# Editing a nanobody against a VOC family protein

Target, a VOC family protein from Actinomycetota: MFNRMHHVCIVVKDITAAEKYYESVGIGPWLDYPPLADYVELDVPDLDGFMSTQYRYINIDNMQIQLCQPGPGTPQAKFLAEHGEGVFHLGFEVADCDASEASARADGMEVLMRGRRSDGSGFTYFDTPGAGVVLEIRQSPK

Starting nanobody, numbered sequentially along the chain: QVQLQESGGGLVQPGGSLRLSCAASGTILSRNTNGWYRQAPGKERELVASITGRGSTKYAESVEGRFTISRDNVKNTLYLQMNSLKPEDTAMYYCRDSPNPSWGQGTQVTVSS

Predicted complex (target, then binder):
């Protein structure tokens, strides 16, 4: 399941300043992330923090880079407080988020947060203690 | 259609207790993060307490140690036990199921001597 890399997510303190810096070095333009309100299932540590998190993205060749300015109480905000700005997670495309999540849980991985749209697409983040970065599986909307 | 029905509010003296209930239909509360919010007249709605699908809880500083959020997954019902009530707890209380953007009618809590 961790064999189709989709994106790298960088947590930053000020997403507007980060966008401007990257544009000044030729990485841009940045796009607004799709609305977080499309999830019909949402199990996250802090709902208001999750919904207030800002995302931007850019597709470069076959990869996506995301910028994240986290809302309070999110895992990304904890990362920012403990480690500063940096790469928070790696995202991997999967065909079926529920099937892949079940397989990862059977292998002993712990779910950090998850969301699902009405078509079953969405995301799951896994806790990766001692491994440096969070791993995400994601399924694109149909 | 998701429906959330708050109940259990009322008039109570300072130091008293109330238990709020939120019966849910059209959603399974245990799959989502749920929360209780409150809004006093002329103020913004604020988070009081939340509980994740896995059962982890968080509280606003103003209510920690006095309020307890819980969920009955069989009845699909969210609760807020409110102890040691103070006049500043007077507000309309609303429950929320995280993906549902709609608010219910709420339940009024009034703390006065």
């Amino acid at each position: 399941m961790f064999n189709r890399m989709h994106h790298v997510c960088i947590v930053v303190k000020d997403i507007t300043a980060a966008e401007k810096y990257y544009e000044s070095v030729g990485i841009g333009p940045w796009l607004d992330y799709p609305p977080l309100a499309d999830y019909v299932e949402l199990d996250v540590p802090d709902l208001d923090g999750f919904m207030s998190t800002q995302y931007r993205y850019i597709n470069i060749d076959n990869m996506q880079i995301q910028l994240c300015q986290p809302g309070p109480g999110t895992p990304q905000a904890k990362f920012l407080a403990e480690h500063g700005e940096g790469v928070f997670h790696l995202g991997f495309e999967v065909a079926d988020c529920d099937a892949s999540e079940a397989s990862a849980r059977a292998d002993g991985m712990e779910v950090l947060m998850r969301g699902r749209r009405s078509d079953g697409s969405g995301f799951t983040y896994f806790d990766t203690p001692g491994a440096g970065v969070v791993l995400e599986i994601r399924q694109s909307p149909k | 259609q998701v429906q959330l029905q708050e109940s259990g509010g009322g008039l109570v003296q300072p130091g008293g207790s109330l238990r709020l209930s939120c019966a849910a239909s059209g959603t399974i509360l245990s799959r989502n993060t749920n929360g209780w919010y409150r809004q006093a007249p002329g103020k913004e709605r604020e988070l009081v307490a939340s509980i994740t699908g896995r059962g982890s809880t968080k509280y606003a500083e103003s209510v920690e140690g006095r309020f307890t959020i819980s969920r009955d997954n069989v009845k699909n019902t969210l609760y807020l036990q409110m102890n040691s009530l103070k006049p500043e707890d007077t507000a309309m209380y609303y429950c929320r199921d995280s993906p549902n953007p709609s608010w219910g009618q709420g339940t009024q809590v009034t703390v006065s001597s």

Every structure and binding outcome here is predicted, and none is measured.

## Step 1: isoleucine in place of Arg31

In the nanobody's CDR1, Arg31 forms a salt bridge with the target's Glu41. Against the starting design, our template, the variant is predicted to bind far more weakly. No reliable pose emerges, plausibly because isoleucine cannot pair with the acid.

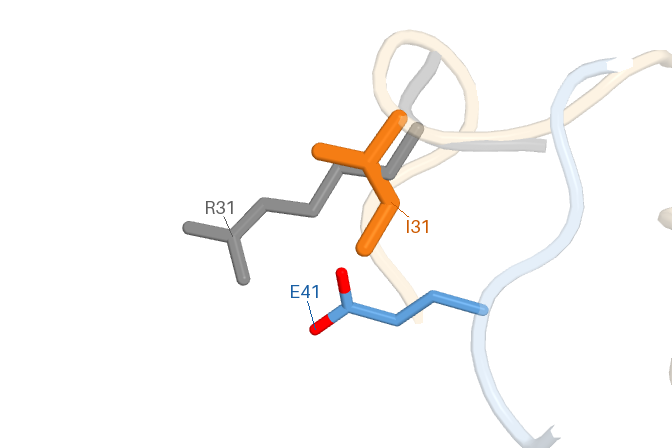
Isoleucine in place of Arg31 near Glu41, with the old side chain gray, the new one orange and target residues blue. The close-ups each come from a single predicted structure, whose polar contacts are dashed; the discussion ignores those that don't recur across predictions.

## Step 2: lysine in place of Arg54

Arg54, in CDR2, pairs with the target's Asp43 and hydrogen-bonds to its Leu112 backbone. Predicted binding after the edit is much weaker, and the placement is uncertain. Charge is preserved, so arginine's reach and branched hydrogen-bonding tip probably matter.

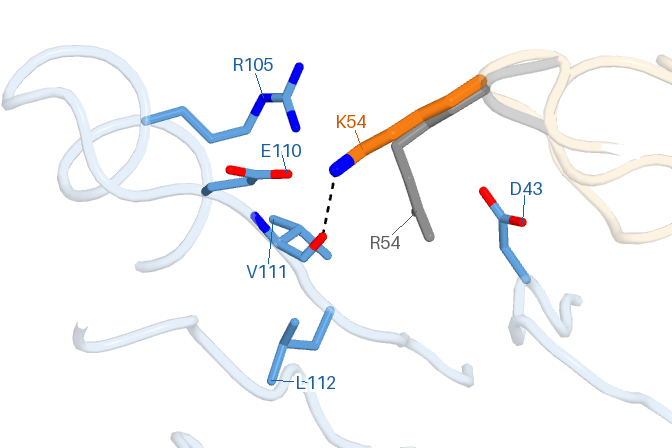
Lysine in place of Arg54, with the target's Asp43 and Leu112.

## Step 3: serine in place of Thr33, arginine in place of Ser98

Thr33 (CDR1) hydrogen-bonds to the target's backbone at Leu42 and Val44. Ser98 (CDR3) bonds to that Leu42 backbone and rests against Leu42 and Leu47. The modelled mutant looks like a major setback, with no dependable pose. Arginine may crowd the leucines, but either edit could be responsible.

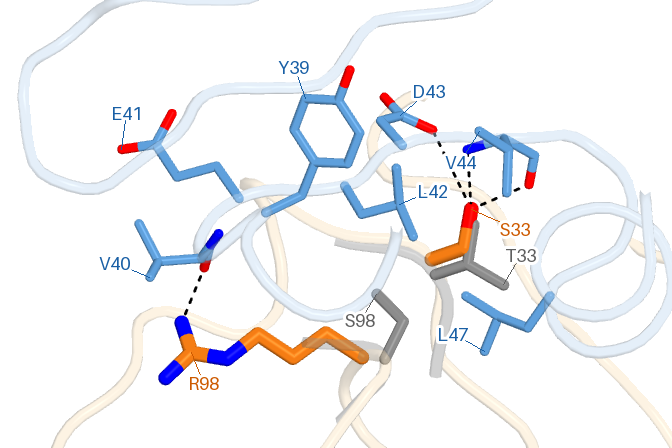
Serine in place of Thr33 and arginine in place of Ser98, near the target's Leu42, Val44 and Leu47.

## Step 4: arginine in place of Lys58

Lys58, in CDR2, forms a salt bridge with the target's Asp46. The variant is expected to lose much of its affinity. It finds no convincing pose despite keeping the charge, which the contacts leave unexplained.

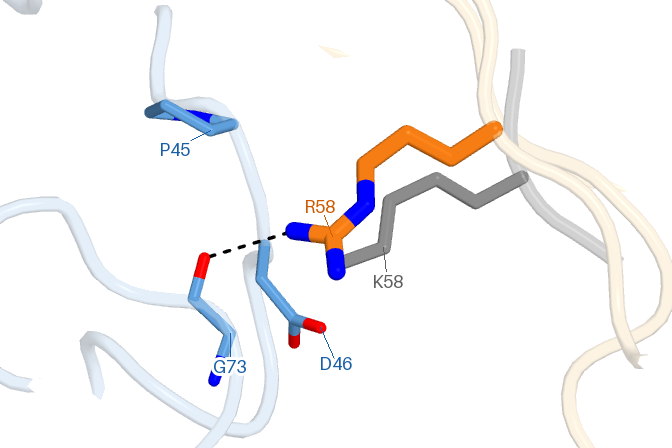
Arginine in place of Lys58, by the target's Pro45, Asp46 and Gly73.

## Step 5: serine in place of Arg96

Arg96, in CDR3, leans on the target's Leu47. Binding-wise, the variant is predicted to be badly impaired, and its position is unresolved. Serine may lack the length or charge needed near the target's Asp48.

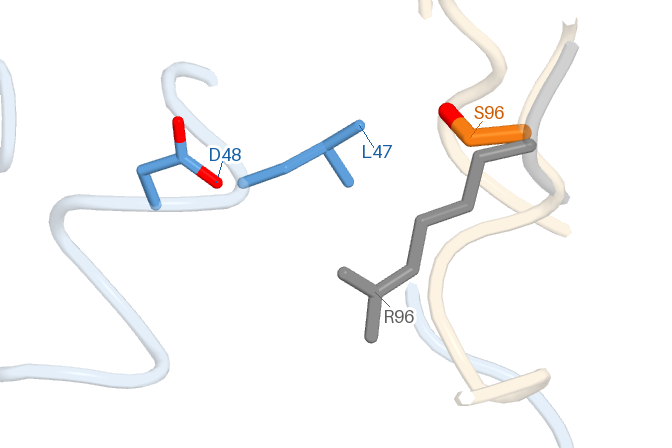
Serine in place of Arg96, near the target's Leu47 and Asp48.

## Step 6: alanine in place of Ser98, tryptophan in place of Pro99

Ser98 meets the target's Leu42 and Leu47, while Pro99, also in CDR3, lies against its Val40 and Glu41. Compared with the template, this variant is predicted to bind tighter, and both edits carry forward.

Ala98 touches Leu42, and Trp99 reaches the target's helical Leu47, Asp48 and Met51. Thr33 gains contact with Leu47 as Arg96 loses it, and the framework's Tyr37 lets go of Asp48. Added nonpolar burial may outweigh those losses, though neither edit is isolated.

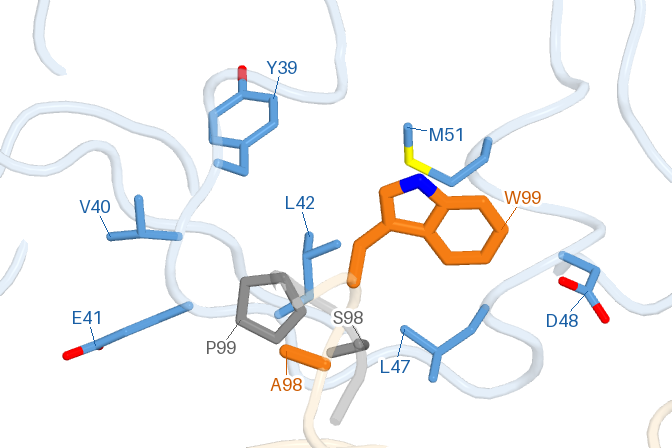
Alanine in place of Ser98 and tryptophan in place of Pro99, with the target's Leu42, Leu47 and Met51.

## Step 7: aspartate in place of Ile28, valine in place of Trp99

Ile28, in CDR1, has no lasting target contact, while Trp99 covers the target's Leu47, Asp48 and Met51. Computed binding after these edits is stronger, so the variant becomes the template.

Asp28 also makes no steady contact. Val99 sits against the target's Val40 and Glu41, Arg31 adds packing against Glu41, and Tyr37 regains its hydrogen bond and packing with Asp48. Arg54 loses its salt bridge, and Asn32 and Thr33 lose some packing. Valine may fit the strand well, but Asp28 could contribute indirectly.

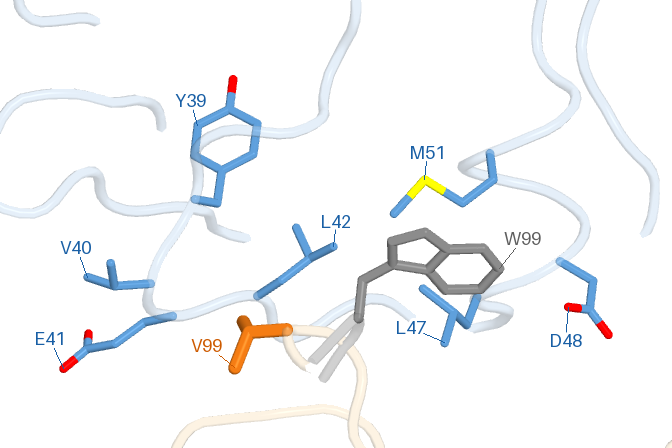
Valine in place of Trp99, with the target's Val40, Glu41, Leu47 and Asp48.

## Step 8: leucine in place of Thr33, proline in place of Gly53

Thr33 bonds to the target's Leu42 and Val44 backbone, and the backbone of Gly53 (CDR2) bonds to its Asp43. In the prediction, the mutant looks far worse and has no settled pose. Leucine lacks a hydroxyl and proline a backbone NH, so either could break a hydrogen bond.

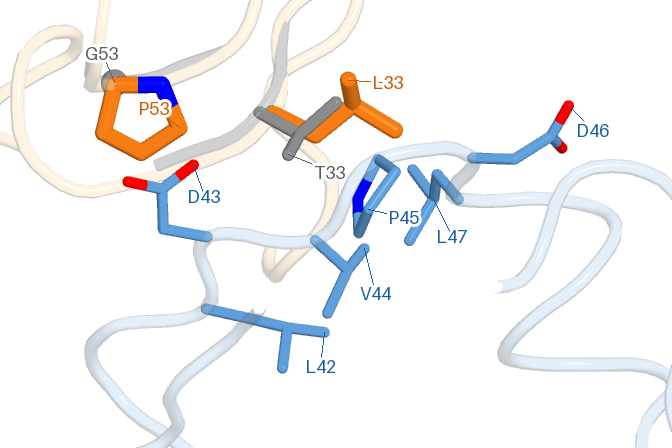
Leucine in place of Thr33 and proline in place of Gly53, laid onto the template's pose by the target's Leu42, Asp43 and Val44.

## Step 9: phenylalanine in place of Ala98

Ala98 now nestles against the target's Leu42 and Leu47. The variant is expected to lose affinity sharply. No credible pose appears, suggesting the space is too tight for a ring.

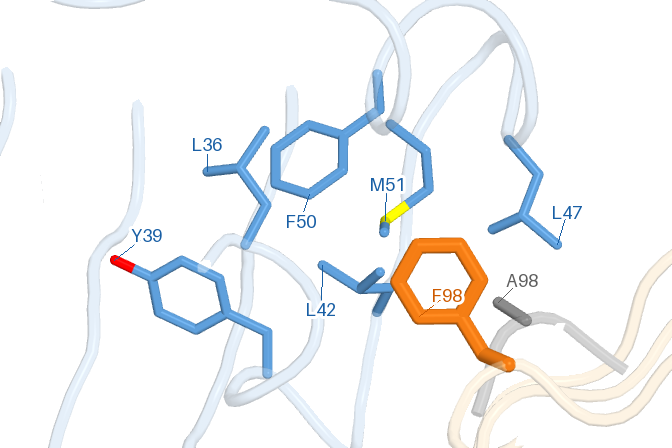
Phenylalanine in place of Ala98, near the target's Leu42 and Leu47.

## Step 10: aspartate in place of Lys58, glutamate in place of Ala98

Lys58 pairs with the target's Asp46, and Ala98 touches its two leucines. Predicted binding is severely impaired, with no trustworthy placement. Asp58 might repel Asp46 and Glu98 might bury a charge, but the effects cannot be separated.

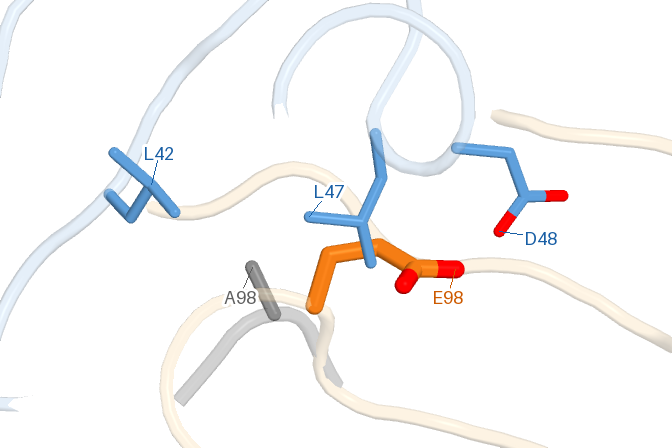
Glutamate in place of Ala98, overlaid on the template's pose near the target's Leu42, Leu47 and Asp48.

## Step 11: isoleucine in place of Thr52, leucine in place of Val99

Thr52, in CDR2, only grazes the target's Asp43, Val44 and Pro45, while Val99 contacts its Val40 and Glu41. Against the template, the variant is predicted to bind far more weakly, without a reliable pose. The cause is unclear, since position 99 has already accepted the larger tryptophan.

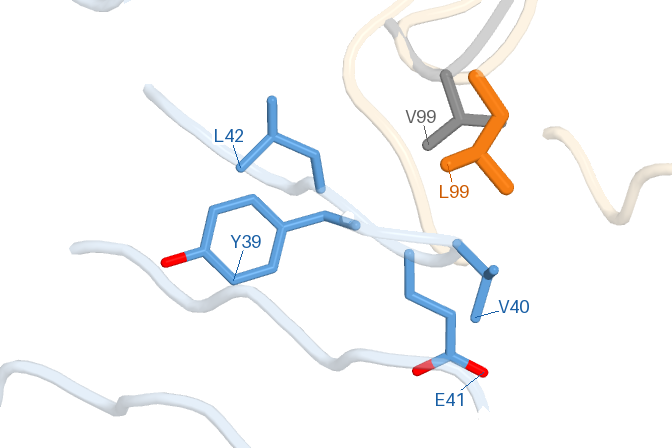
Leucine in place of Val99, laid onto the template's pose beside the target's Val40 and Glu41.

## Step 12: alanine in place of Thr33, tyrosine in place of Arg96

Thr33 holds the target's backbone, and Arg96 now touches the target's Leu47 and pairs with its Asp48. Modelled binding after these edits is much weaker, and the pose is uncertain. Losing the hydroxyl, the charge or both could explain it.

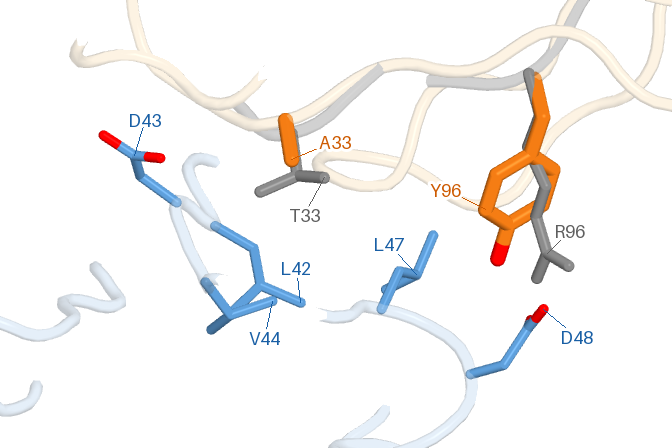
Alanine in place of Thr33 and tyrosine in place of Arg96, overlaid on the template's pose by the target's Val44, Leu47 and Asp48.

## Step 13: tyrosine in place of Arg31, arginine in place of Lys58

Arg31 packs and pairs with the target's Glu41, close to the like-charged target Arg114. Lys58 pairs with the target's Asp46. The computed mutant looks like a large loss.

Tyr31 keeps only the packing. Arg58 retains its salt bridge, touches the target's Pro45 and bonds to its Gly73 backbone. The missing Glu41 bridge is a plausible cause, but Arg58 also fared badly alone.

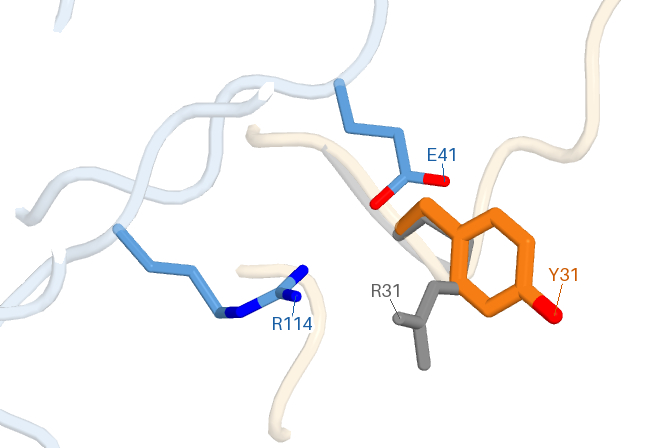
Tyrosine in place of Arg31, with the target's Glu41 and Arg114.

## Step 14: histidine in place of Arg54, phenylalanine in place of Val99

Here Arg54 bonds to the target's Val111 backbone, and Val99 meets its Val40 and Glu41. The variant is expected to lose considerable affinity, and no firm pose emerges. Histidine may fall short of that backbone, though phenylalanine could also contribute.

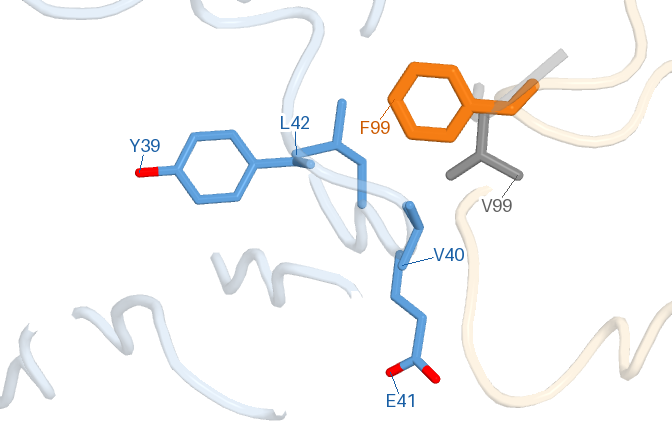
Phenylalanine in place of Val99, by the target's Val40 and Glu41.

## Step 15: lysine in place of Arg96

Arg96 rests on the target's Leu47 and pairs with its Asp48. Binding-wise, the variant is predicted to be improved, and it becomes the template.

Lys96 only brushes Leu47, while Arg54 recovers its salt bridge to the target's Asp43 and its bond to the Leu112 backbone. The benefit may be indirect, with a slimmer cation letting CDR2 settle.

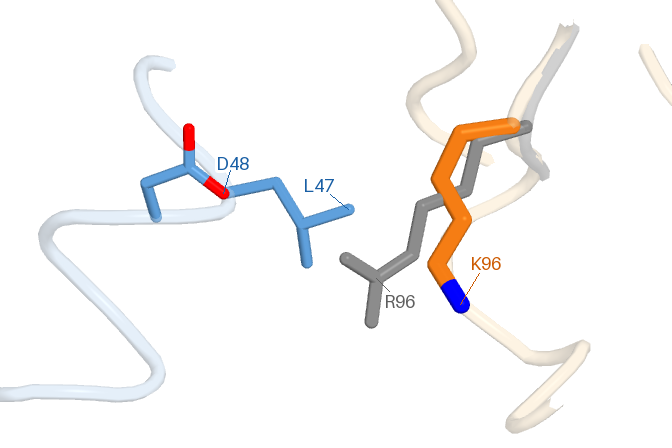
Lysine in place of Arg96, near the target's Leu47 and Asp48.

## Step 16: threonine in place of Asp28, serine in place of Thr33

Asp28 has no persistent target contact, and Thr33 bonds to the target's Leu42 and Val44 backbone. Against the template, the variant is predicted to bind much more weakly.

Ser33 keeps both bonds, Thr28 makes no steady contact, and Arg31 no longer sits near the target's Arg114. These contacts do not explain the drop, which may reflect a change in CDR1's shape.

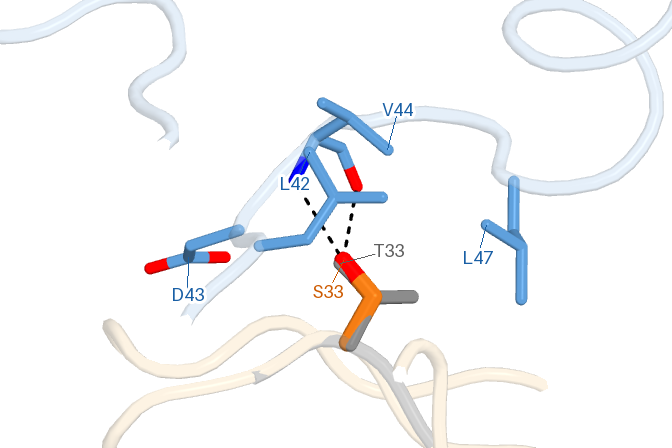
Serine in place of Thr33, with the target's Leu42 and Val44.

## Step 17: lysine in place of Arg31, tryptophan in place of Arg54

Arg31 pairs with the target's Glu41, while Arg54 engages its Asp43, Val111 and Leu112. Predicted binding after these edits is far weaker. Lys31 merely rests against Glu41 and Trp54 against Asp43. Losing both salt bridges and Arg54's hydrogen bonds is the likely cost, in unknown shares.

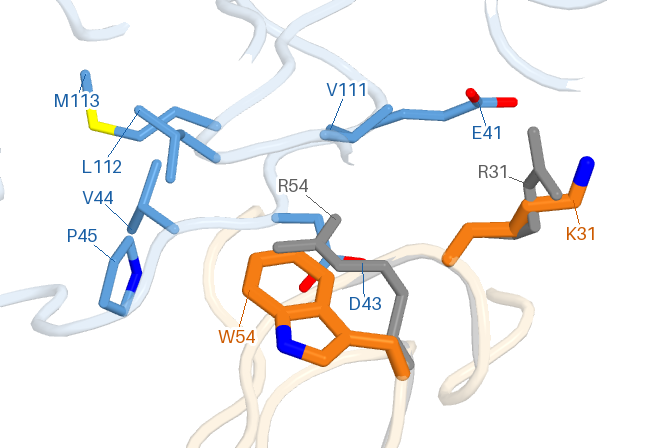
Lysine in place of Arg31 and tryptophan in place of Arg54, with the target's Glu41, Asp43, Val111 and Leu112.

## What this target wants

The best design comes from step 15. It carries Asp28, Lys96, Ala98 and Val99, has a confidently modelled interface, and is predicted to bind far better than the start.

Final sequence: QVQLQESGGGLVQPGGSLRLSCAASGTDLSRNTNGWYRQAPGKERELVASITGRGSTKYAESVEGRFTISRDNVKNTLYLQMNSLKPEDTAMYYCKDAVNPSWGQGTQVTVSS

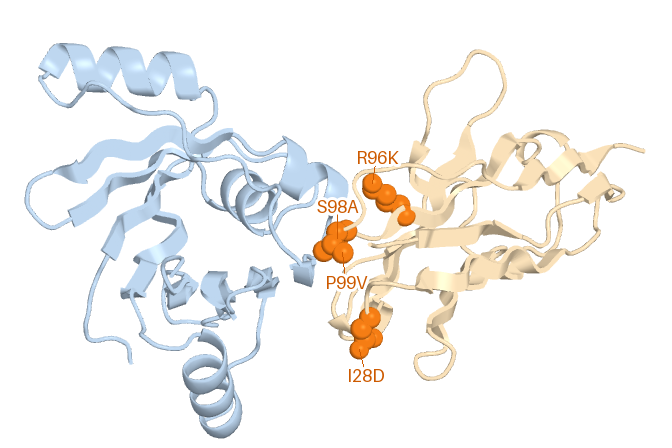
The final complex, with the target pale blue, the nanobody pale orange and side chains that differ from the start as orange spheres.

The predictions favor a binder that follows the target from Val40 to Asp48 and answers its acids: Arg31 for Glu41, Arg54 for Asp43, Lys58 for Asp46, and a hydrogen bond from Tyr37 for Asp48. The binder's Asn32 and Thr33 hold the target's backbone, while Gly53 bonds to the target's Asp43.

In CDR3, they favor lysine at 96, a small residue at 98 against the target's leucines, and valine at 99 against its Val40 and Glu41. Ala98, Val99 and Asp28 all arrive in paired edits, so their individual worth is uncertain.

The predictions argue against bulk at 98, removing the charge at 31 or 96, and replacing Thr33, though that position only changes alongside others. They also warn against treating lysine and arginine as interchangeable: position 54 prefers arginine, while 58 and 96 prefer lysine.